Side-chain replacements in a nanobody against a DUF4115 domain

The starting design was a 120-residue nanobody modelled against a DUF4115 domain-containing protein from a Planctomycetota bacterium. All structures and binding outcomes here were in silico predictions, with nothing measured.

Target: MTPSLDPPIRAPSTVMEGGTLVVETAAGVKEVTIAIPGGGTRRVRVSNGRAEFLLPPGVRGGTPIFVGDGTKPVPFTTTVMVVGSP

Starting design: QVQLQESGGGLVQAGGSLRLSCAASGSIASLDVVGWYRQAPGKQRELVAHSFGGDLTYYADSVKGRFTISRDNAKNTVYLQMNSLKPEDTAVYYCNAIALYPDFKFTDYWGQGTQVTVSS

The predicted pose of the binder on its target:
């Protein structure tokens, strides 16, 4: 029962336009929340410690993506920057 | 509620430099993303630069290598250093911030803009 210092979610710092964002999670996290300014909020199921989210069309470089673990009243969150294709 | 106020715009010769400042006021927590947009006459507003946490930055291709965004957290101020200015950089420059609230609602904050005019 040692408290874990691992964050409940981990995500890369960047994701390519049109790519798939892969979020890794601690045990017990069943779902992550993904929010894109102007693009709404989505809930993505965790399977085997991972949640995968294909970026919708039109999410361009420079756009932030916020990822949260759904904990209330204050979720753990992290931010991913969308980068343009090479 | 956050209010943003730009300053530092003006008239400058091509090849010159300007530094824009954006002071945030009101009861601000940490801003998740801050940045600069610009709008030239007859054009749509375009992203110039975003500053994310952890020193991660994004620049539009048209300004890479010439513009640098930075933050001064102690002064709650965002800067845009603009070097090697060109006439096509002429625009109203807007400071922008995006705040994420715990219920995953977003608020976009915008300044009123500062004019930058680059003469040839």
């Amino acid at each position: 029962m040692t408290p874990s210092l691992d964050p409940p979610i981990r995500a890369p710092s960047t994701v390519m336009e049109g790519g798939t964002l892969v979020v890794e999670t601690a045990a017990g996290v069943k779902e992550v929340t993904i929010a894109i300014p102007g693009g709404g909020t989505r809930r993505v199921r965790v399977s085997n410690g991972r949640a995968e989210f294909l970026l919708p069309p039109g999410v361009r470089g420079g756009t932030p993506i916020f990822v949260g673990d759904g904990t209330k009243p204050v979720p753990f969150t992290t931010t991913v920057m969308v980068v343009g294709s090479p | 509620q956050v209010q943003l106020q730009e300053s530092g715009g003006g008239l400058v010769q091509a090849g010159g430099s300007l530094r824009l400042s954006c002071a945030a006021s009101g009861s601000i927590a940490s801003l998740d993303v801050v940045g600069w947009y610009r709008q030239a006459p007859g054009k749509q507003r375009e992203l110039v630069a975003h500053s994310f946490g952890g020193d991660l930055t994004y620049y539009a291709d048209s300004v890479k290598g010439r513009f640098t965004i930075s933050r001064d957290n102690a002064k709650n101020t965002v800067y845009l250093q603009m070097n090697s200015l060109k006439p096509e950089d002429t625009a109203v420059y807007y400071c922008n911030a995006i705040a994420l609230y715990p219920d995953f609602k977003f608020t976009d904050y915008w300044g009123q803009g500062t004019q930058v005019t680059v003469s040839s």

Numbering ran sequentially along each chain, without an antibody scheme. The nanobody lay across the target's strands and adjoining loops. CDR1 residues D32 and V33 rested on target F66. In CDR2, H50 hydrogen-bonded to the backbone of target G62, while F52, L56 and Y58 gathered around target M81. CDR3 placed I98, L100 and F106 against target F66 and spread F104 across several strands.

1. The first mutant changed L to N at position 56 and F to G at position 104. L56 had touched target S13, T14 and M81, and F104 target T33, A35, V67, G68, P75 and T77. Against the starting design, predicted binding was far worse. No reliable pose emerged, plausibly because two nonpolar contacts, one very broad, were removed together.

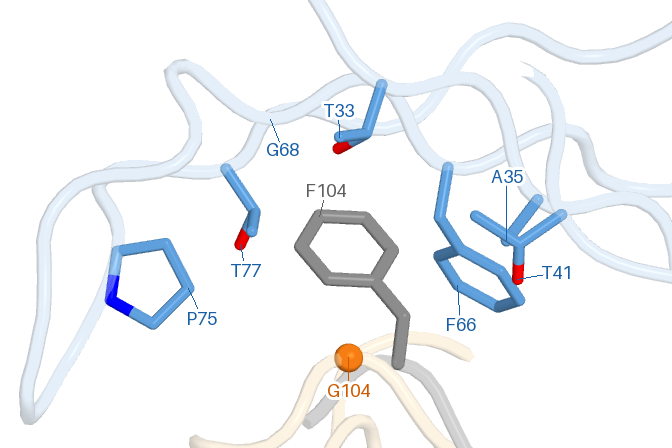
F to G at binder position 104 near target T33, A35, P75 and T77, with the old side chain gray, the new residue orange and target residues blue. These views use one predicted model apiece and draw its polar contacts as dashes; a bond that most other predictions lack is treated as absent in the text.

2. The replacements were V to D at position 33, Y to H at 58 and I to V at 98. V33 and I98 had lain against target P64 and F66, and Y58 against target G61, G62 and M81. With the running best as baseline, predicted affinity fell sharply. The complex could not be placed with confidence. A charge against nonpolar P64 and F66 was one possible cause.

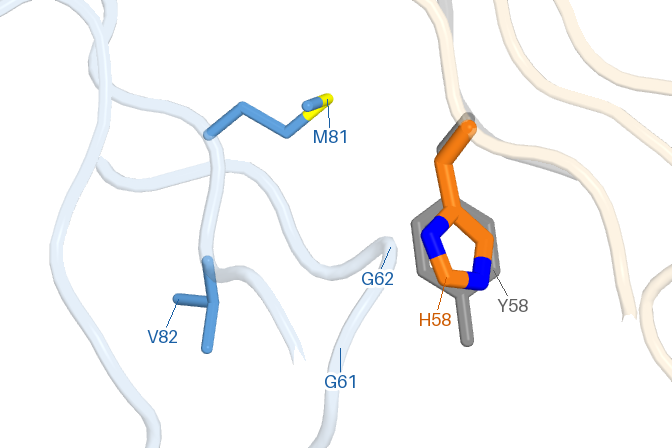
Y to H at position 58, overlaid on the earlier pose, with target G61, G62 and M81.

3. This mutant carried G to D at position 54, L to R at 56 and F to L at 106. G54 had no stable contact, L56 lay by target S13, T14 and M81, and F106 met target A35, I36, P37 and F66. Predicted affinity stood above that of the running best, and all three were kept. R56 hydrogen-bonded to the backbones of target S13 and T79, L106 retained all four partners, and D54 stayed free. Binder F104 gained target I34 and T41 but lost P75. Arginine's reach to backbone carbonyls may have helped, though no replacement was isolated.

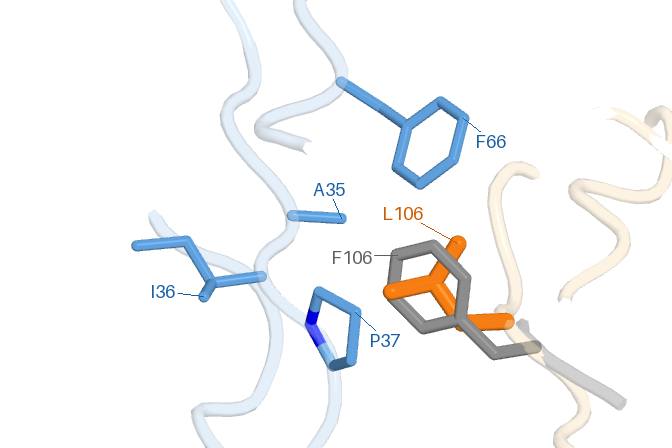
F to L at position 106, with target A35, I36, P37 and F66.

4. Y went to R at position 58, and D to Y at 108. Y58 had covered target G61 and G62, while D108 only grazed target P37. The pair appeared to compromise predicted binding severely. No convincing pose resulted. A flexible, charged chain may have covered the glycines less well than a flat ring.

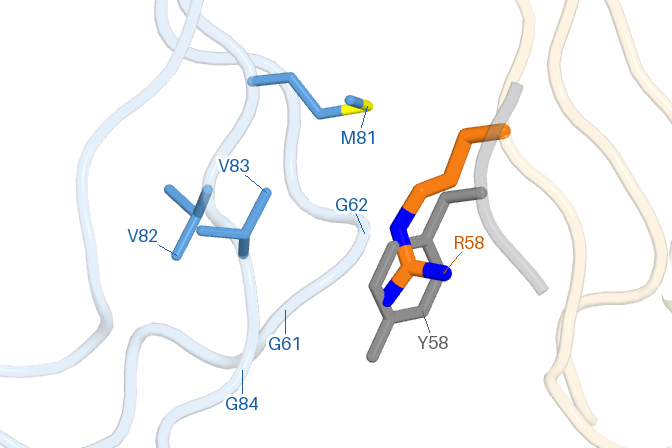
Y to R at position 58, with target G61, G62 and M81.

5. D became N at position 32, and Y became S at 101. D32 had touched target F66, and Y101 had no lasting partner. This binder was expected to bind more tightly and became the running best. N32 still met F66, and S101 remained free. Binder R56 added a hydrogen bond to target S13, and binder F104 gained a backbone hydrogen bond to target T41 and recovered P75, while binder L100 left target T77. Removing a charge beside an aromatic ring may have contributed.

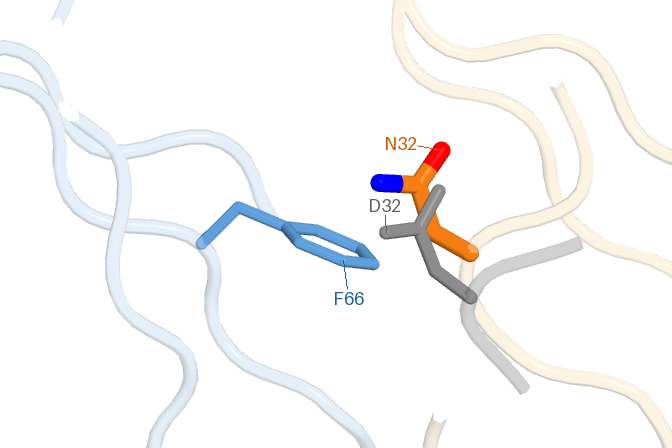
D to N at position 32, with target F66.

6. The mutant combined V to I at position 33, Y to F at 58 and L to F at 106. V33 had touched target P64 and F66, Y58 target G61, G62 and M81, and L106 target A35, I36, P37 and F66. Its modelled binding was greatly impaired. All three kept their partners, but binder I98 lost target P64 and F66, and binder R56 lost a hydrogen bond to target S13. The larger side chains at 33 and 106 may have crowded I98 out.

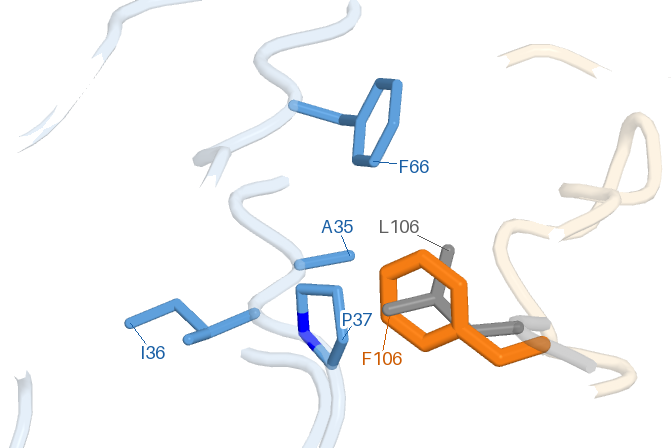
L to F at position 106, with target A35, I36, P37 and F66.

7. H went to F at position 50, Y to D at 58 and L to I at 106. H50 had bonded to the target G62 backbone, Y58 had covered target G61, G62 and M81, and L106 had spanned target A35 to P37 and F66. The prediction against the running best was far worse. F50 met target T14 and M81, D58 barely reached target T14, and I106 lost A35. Binder Y37 took over the G62 bond, while binder V33 and F52 left target P64, suggesting that the nanobody had shifted.

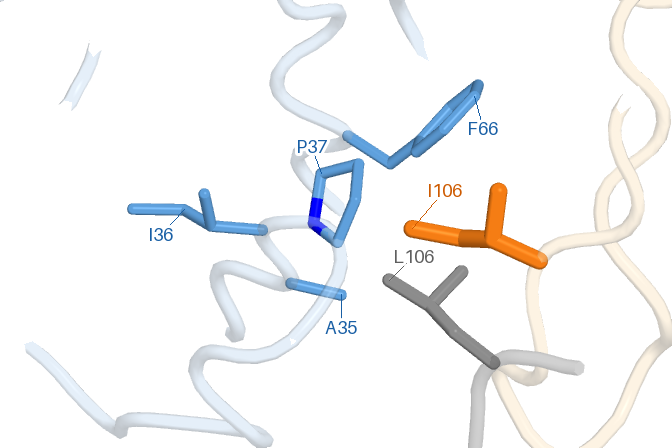
L to I at position 106, with target A35, I36, P37 and F66.

8. The replacements were H to L at position 50, T to N at 57 and Y to N at 58. H50 and Y58 had held the target's G61 and G62 region, and T57 had brushed target M81. Relative to the running best, they lowered computed affinity steeply. L50 only grazed G62, N57 had no steady partner, and N58 touched only M81. Losing both a hydrogen bond and a covering ring probably loosened this edge.

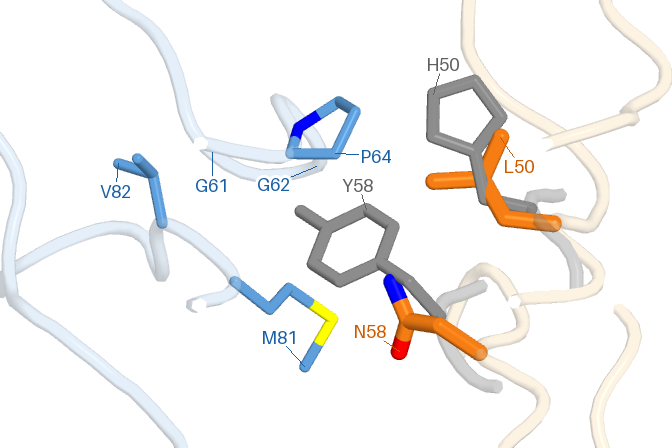
Y to N at position 58 and H to L at 50, with target G61, G62, P64 and M81.

9. I became N at position 98, and L became M at 106. I98 had touched target P64 and F66, and L106 target A35, I36, P37 and F66. Predicted affinity stood below that of the running best. N98 lost P64, M106 lost A35 and I36, and binder F104 lost its bond to target T41. Thinner nonpolar packing was the likely cost.

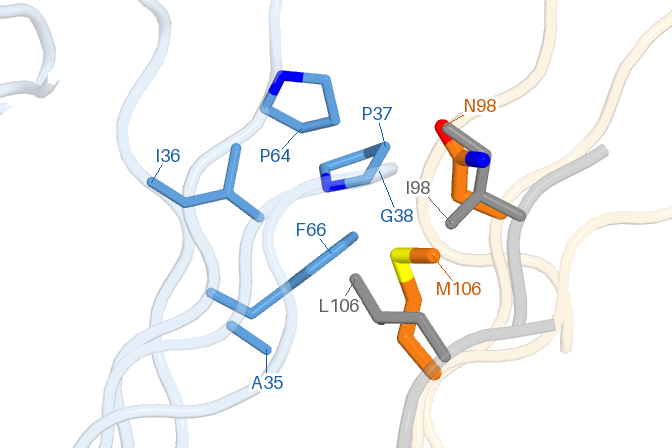
L to M at position 106 and I to N at 98, with target A35, I36, P37, P64 and F66.

10. This mutant changed V to W at position 33, F to I at 52 and Y to N at 58. V33 had met target P64 and F66, F52 target P64, T79 and M81, and Y58 target G61, G62 and M81. The set appeared to weaken modelled binding. W33 kept its partners, but I52 retained only T79 and N58 none. Binder H50 ceded its target G62 bond to binder Y37, and binder R56 lost its bonds to target S13. Removing two rings may have unsettled CDR2.

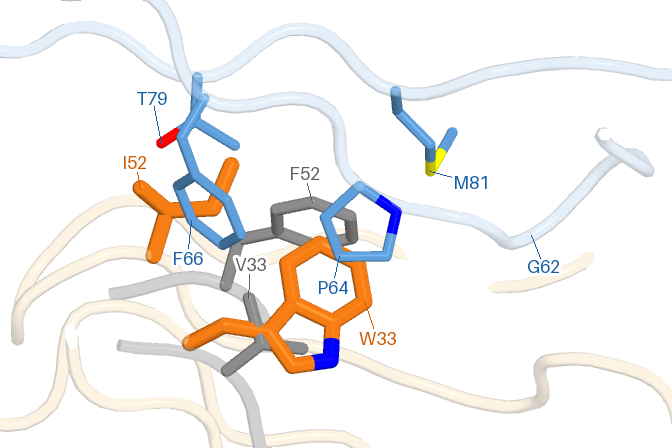
V to W at position 33 and F to I at 52, with target P64, F66, T79 and M81.

11. Y went to H at position 58, and L to W at 106. Y58 had lain on target G61, G62 and M81, and L106 on target A35, I36, P37 and F66. The binder was expected to bind far less tightly. H58 kept its partners and even added backbone hydrogen bonds to both glycines, while W106 traded F66 for target G40. Binder R56 lost a bond to target S13. Tryptophan may have been too bulky to sit beside F66.

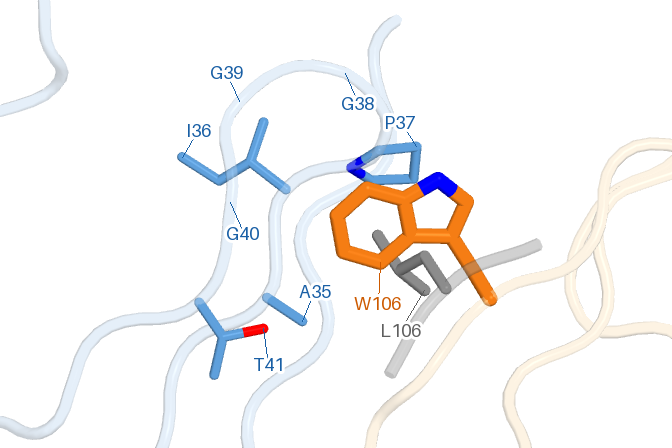
L to W at position 106, with target A35, I36, P37 and G40.

12. The replacements were R to G at position 56, Y to D at 58 and F to Y at 104. R56 had bonded to target S13 and T79, Y58 had covered target G61, G62 and M81, and F104 had lain among target T33 to A35, F66 to G68, P75 and T77. Predicted binding was severely impaired, with no dependable pose. The two CDR2 losses could have sufficed, so the effect of the added hydroxyl at 104 remained unknown.

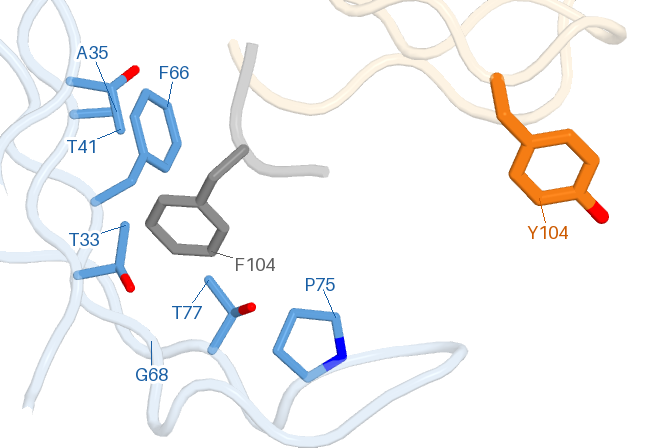
F to Y at position 104, overlaid on the earlier pose, with target T33, A35, G68, P75 and T77.

13. N became H at position 32, and Y became L at 58. N32 had touched target F66, and Y58 target G61, G62 and M81. Against the running best, computed binding was far worse. H32 kept F66, but L58 reached only M81. Nonpolar character alone seemed insufficient to cover the glycines.

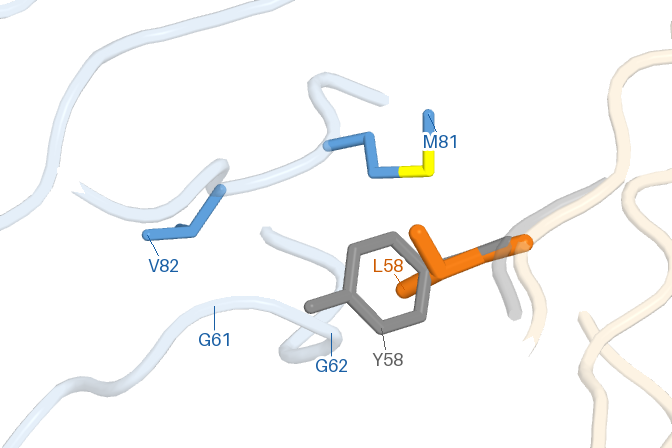
Y to L at position 58, with target G61, G62 and M81.

14. The mutant carried G to R at position 53, Y to W at 58 and D to L at 108. Y58 had touched target G61, G62 and M81, while the other two had no steady partner. With the running best as baseline, predicted affinity rose, and all three were carried forward. W58 kept the same partners, R53 stayed free, and L108 grazed target P37, although binder R56 lost one bond to target S13. A broader ring may have suited the exposed glycine backbone, but the credit could not be divided.

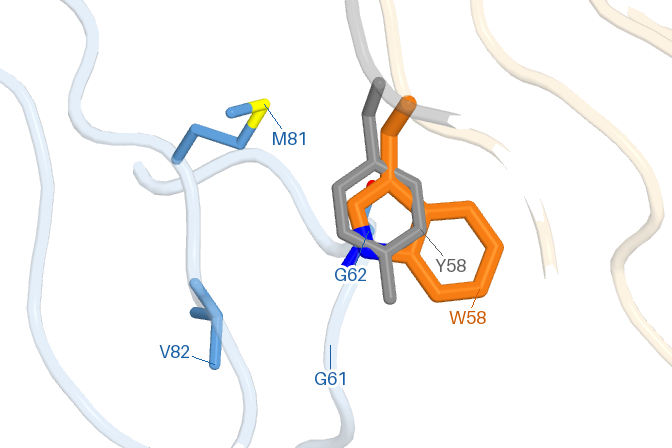
Y to W at position 58, with target G61, G62 and M81.

15. F went to N at position 52, R to P at 56 and F to I at 104. F52 had touched target P64, T79 and M81, R56 had bonded to target S13 and T79, and F104 had filled its broad site around target A35 and G68. Predicted affinity stood far below that of the running best. No credible pose was found, probably because two rings and the arginine's hydrogen bonds went at once.

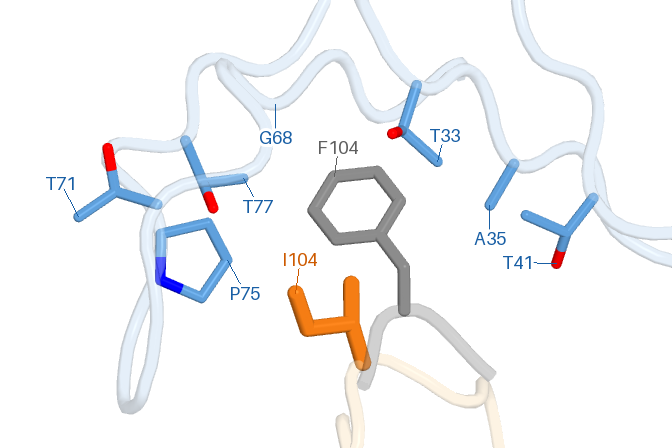
F to I at position 104, overlaid on the earlier pose, with target T33, A35, G68, P75 and T77.

16. The replacements were N to Y at position 32, L to F at 100 and L to A at 108. N32 and L100 had flanked target F66, and L108 had brushed target P37. Together they appeared to compromise predicted binding badly. The pose was too uncertain to read, though two extra rings may have overcrowded F66.

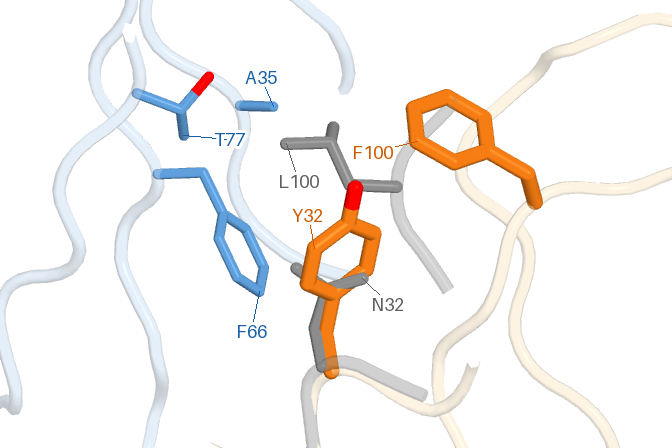
L to F at position 100 and N to Y at 32, overlaid on the earlier pose, with target A35, F66 and T77.

The best design overall was mutant 14, which accumulated the replacements of mutants 3, 5 and 14. It had a confidently modelled interface and far better predicted binding than the start.

Final design: QVQLQESGGGLVQAGGSLRLSCAASGSIASLNVVGWYRQAPGKQRELVAHSFRDDRTWYADSVKGRFTISRDNAKNTVYLQMNSLKPEDTAVYYCNAIALSPDFKLTLYWGQGTQVTVSS

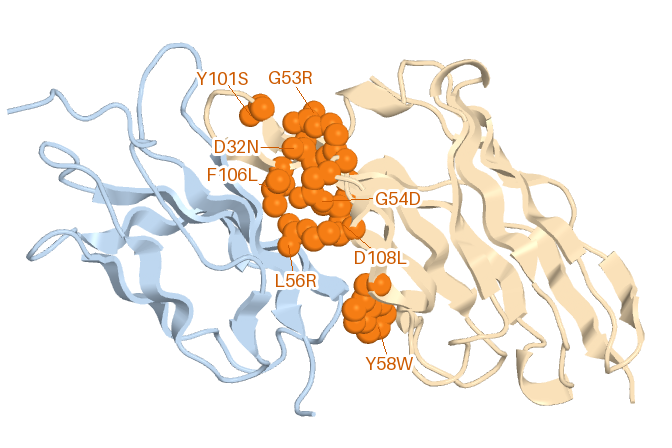
The whole final complex, with the target pale blue, the binder pale orange and side chains differing from the start as orange spheres.

The predictions favored three features, all inferred from replacements made in groups. First, target F66 and its neighbours P64 and P37 were best surrounded by modestly sized binder side chains: neutral N32 and aliphatic V33, I98, L100 and L106. Second, the broad patch around target A35, G68 and P75 took the ring of binder F104. Every mutant replacing it lost a reliable pose, though each also changed position 56. Third, CDR2 did best with a large aromatic at 58 over target G61, G62 and M81, F52 on target P64, T79 and M81, and hydrogen bonds to the target backbone from H50 and R56. The predictions argued against extra bulk around target F66, polar side chains at binder positions 33 and 98, and small, aliphatic or charged residues at 58, where even the F and H mutants fared poorly.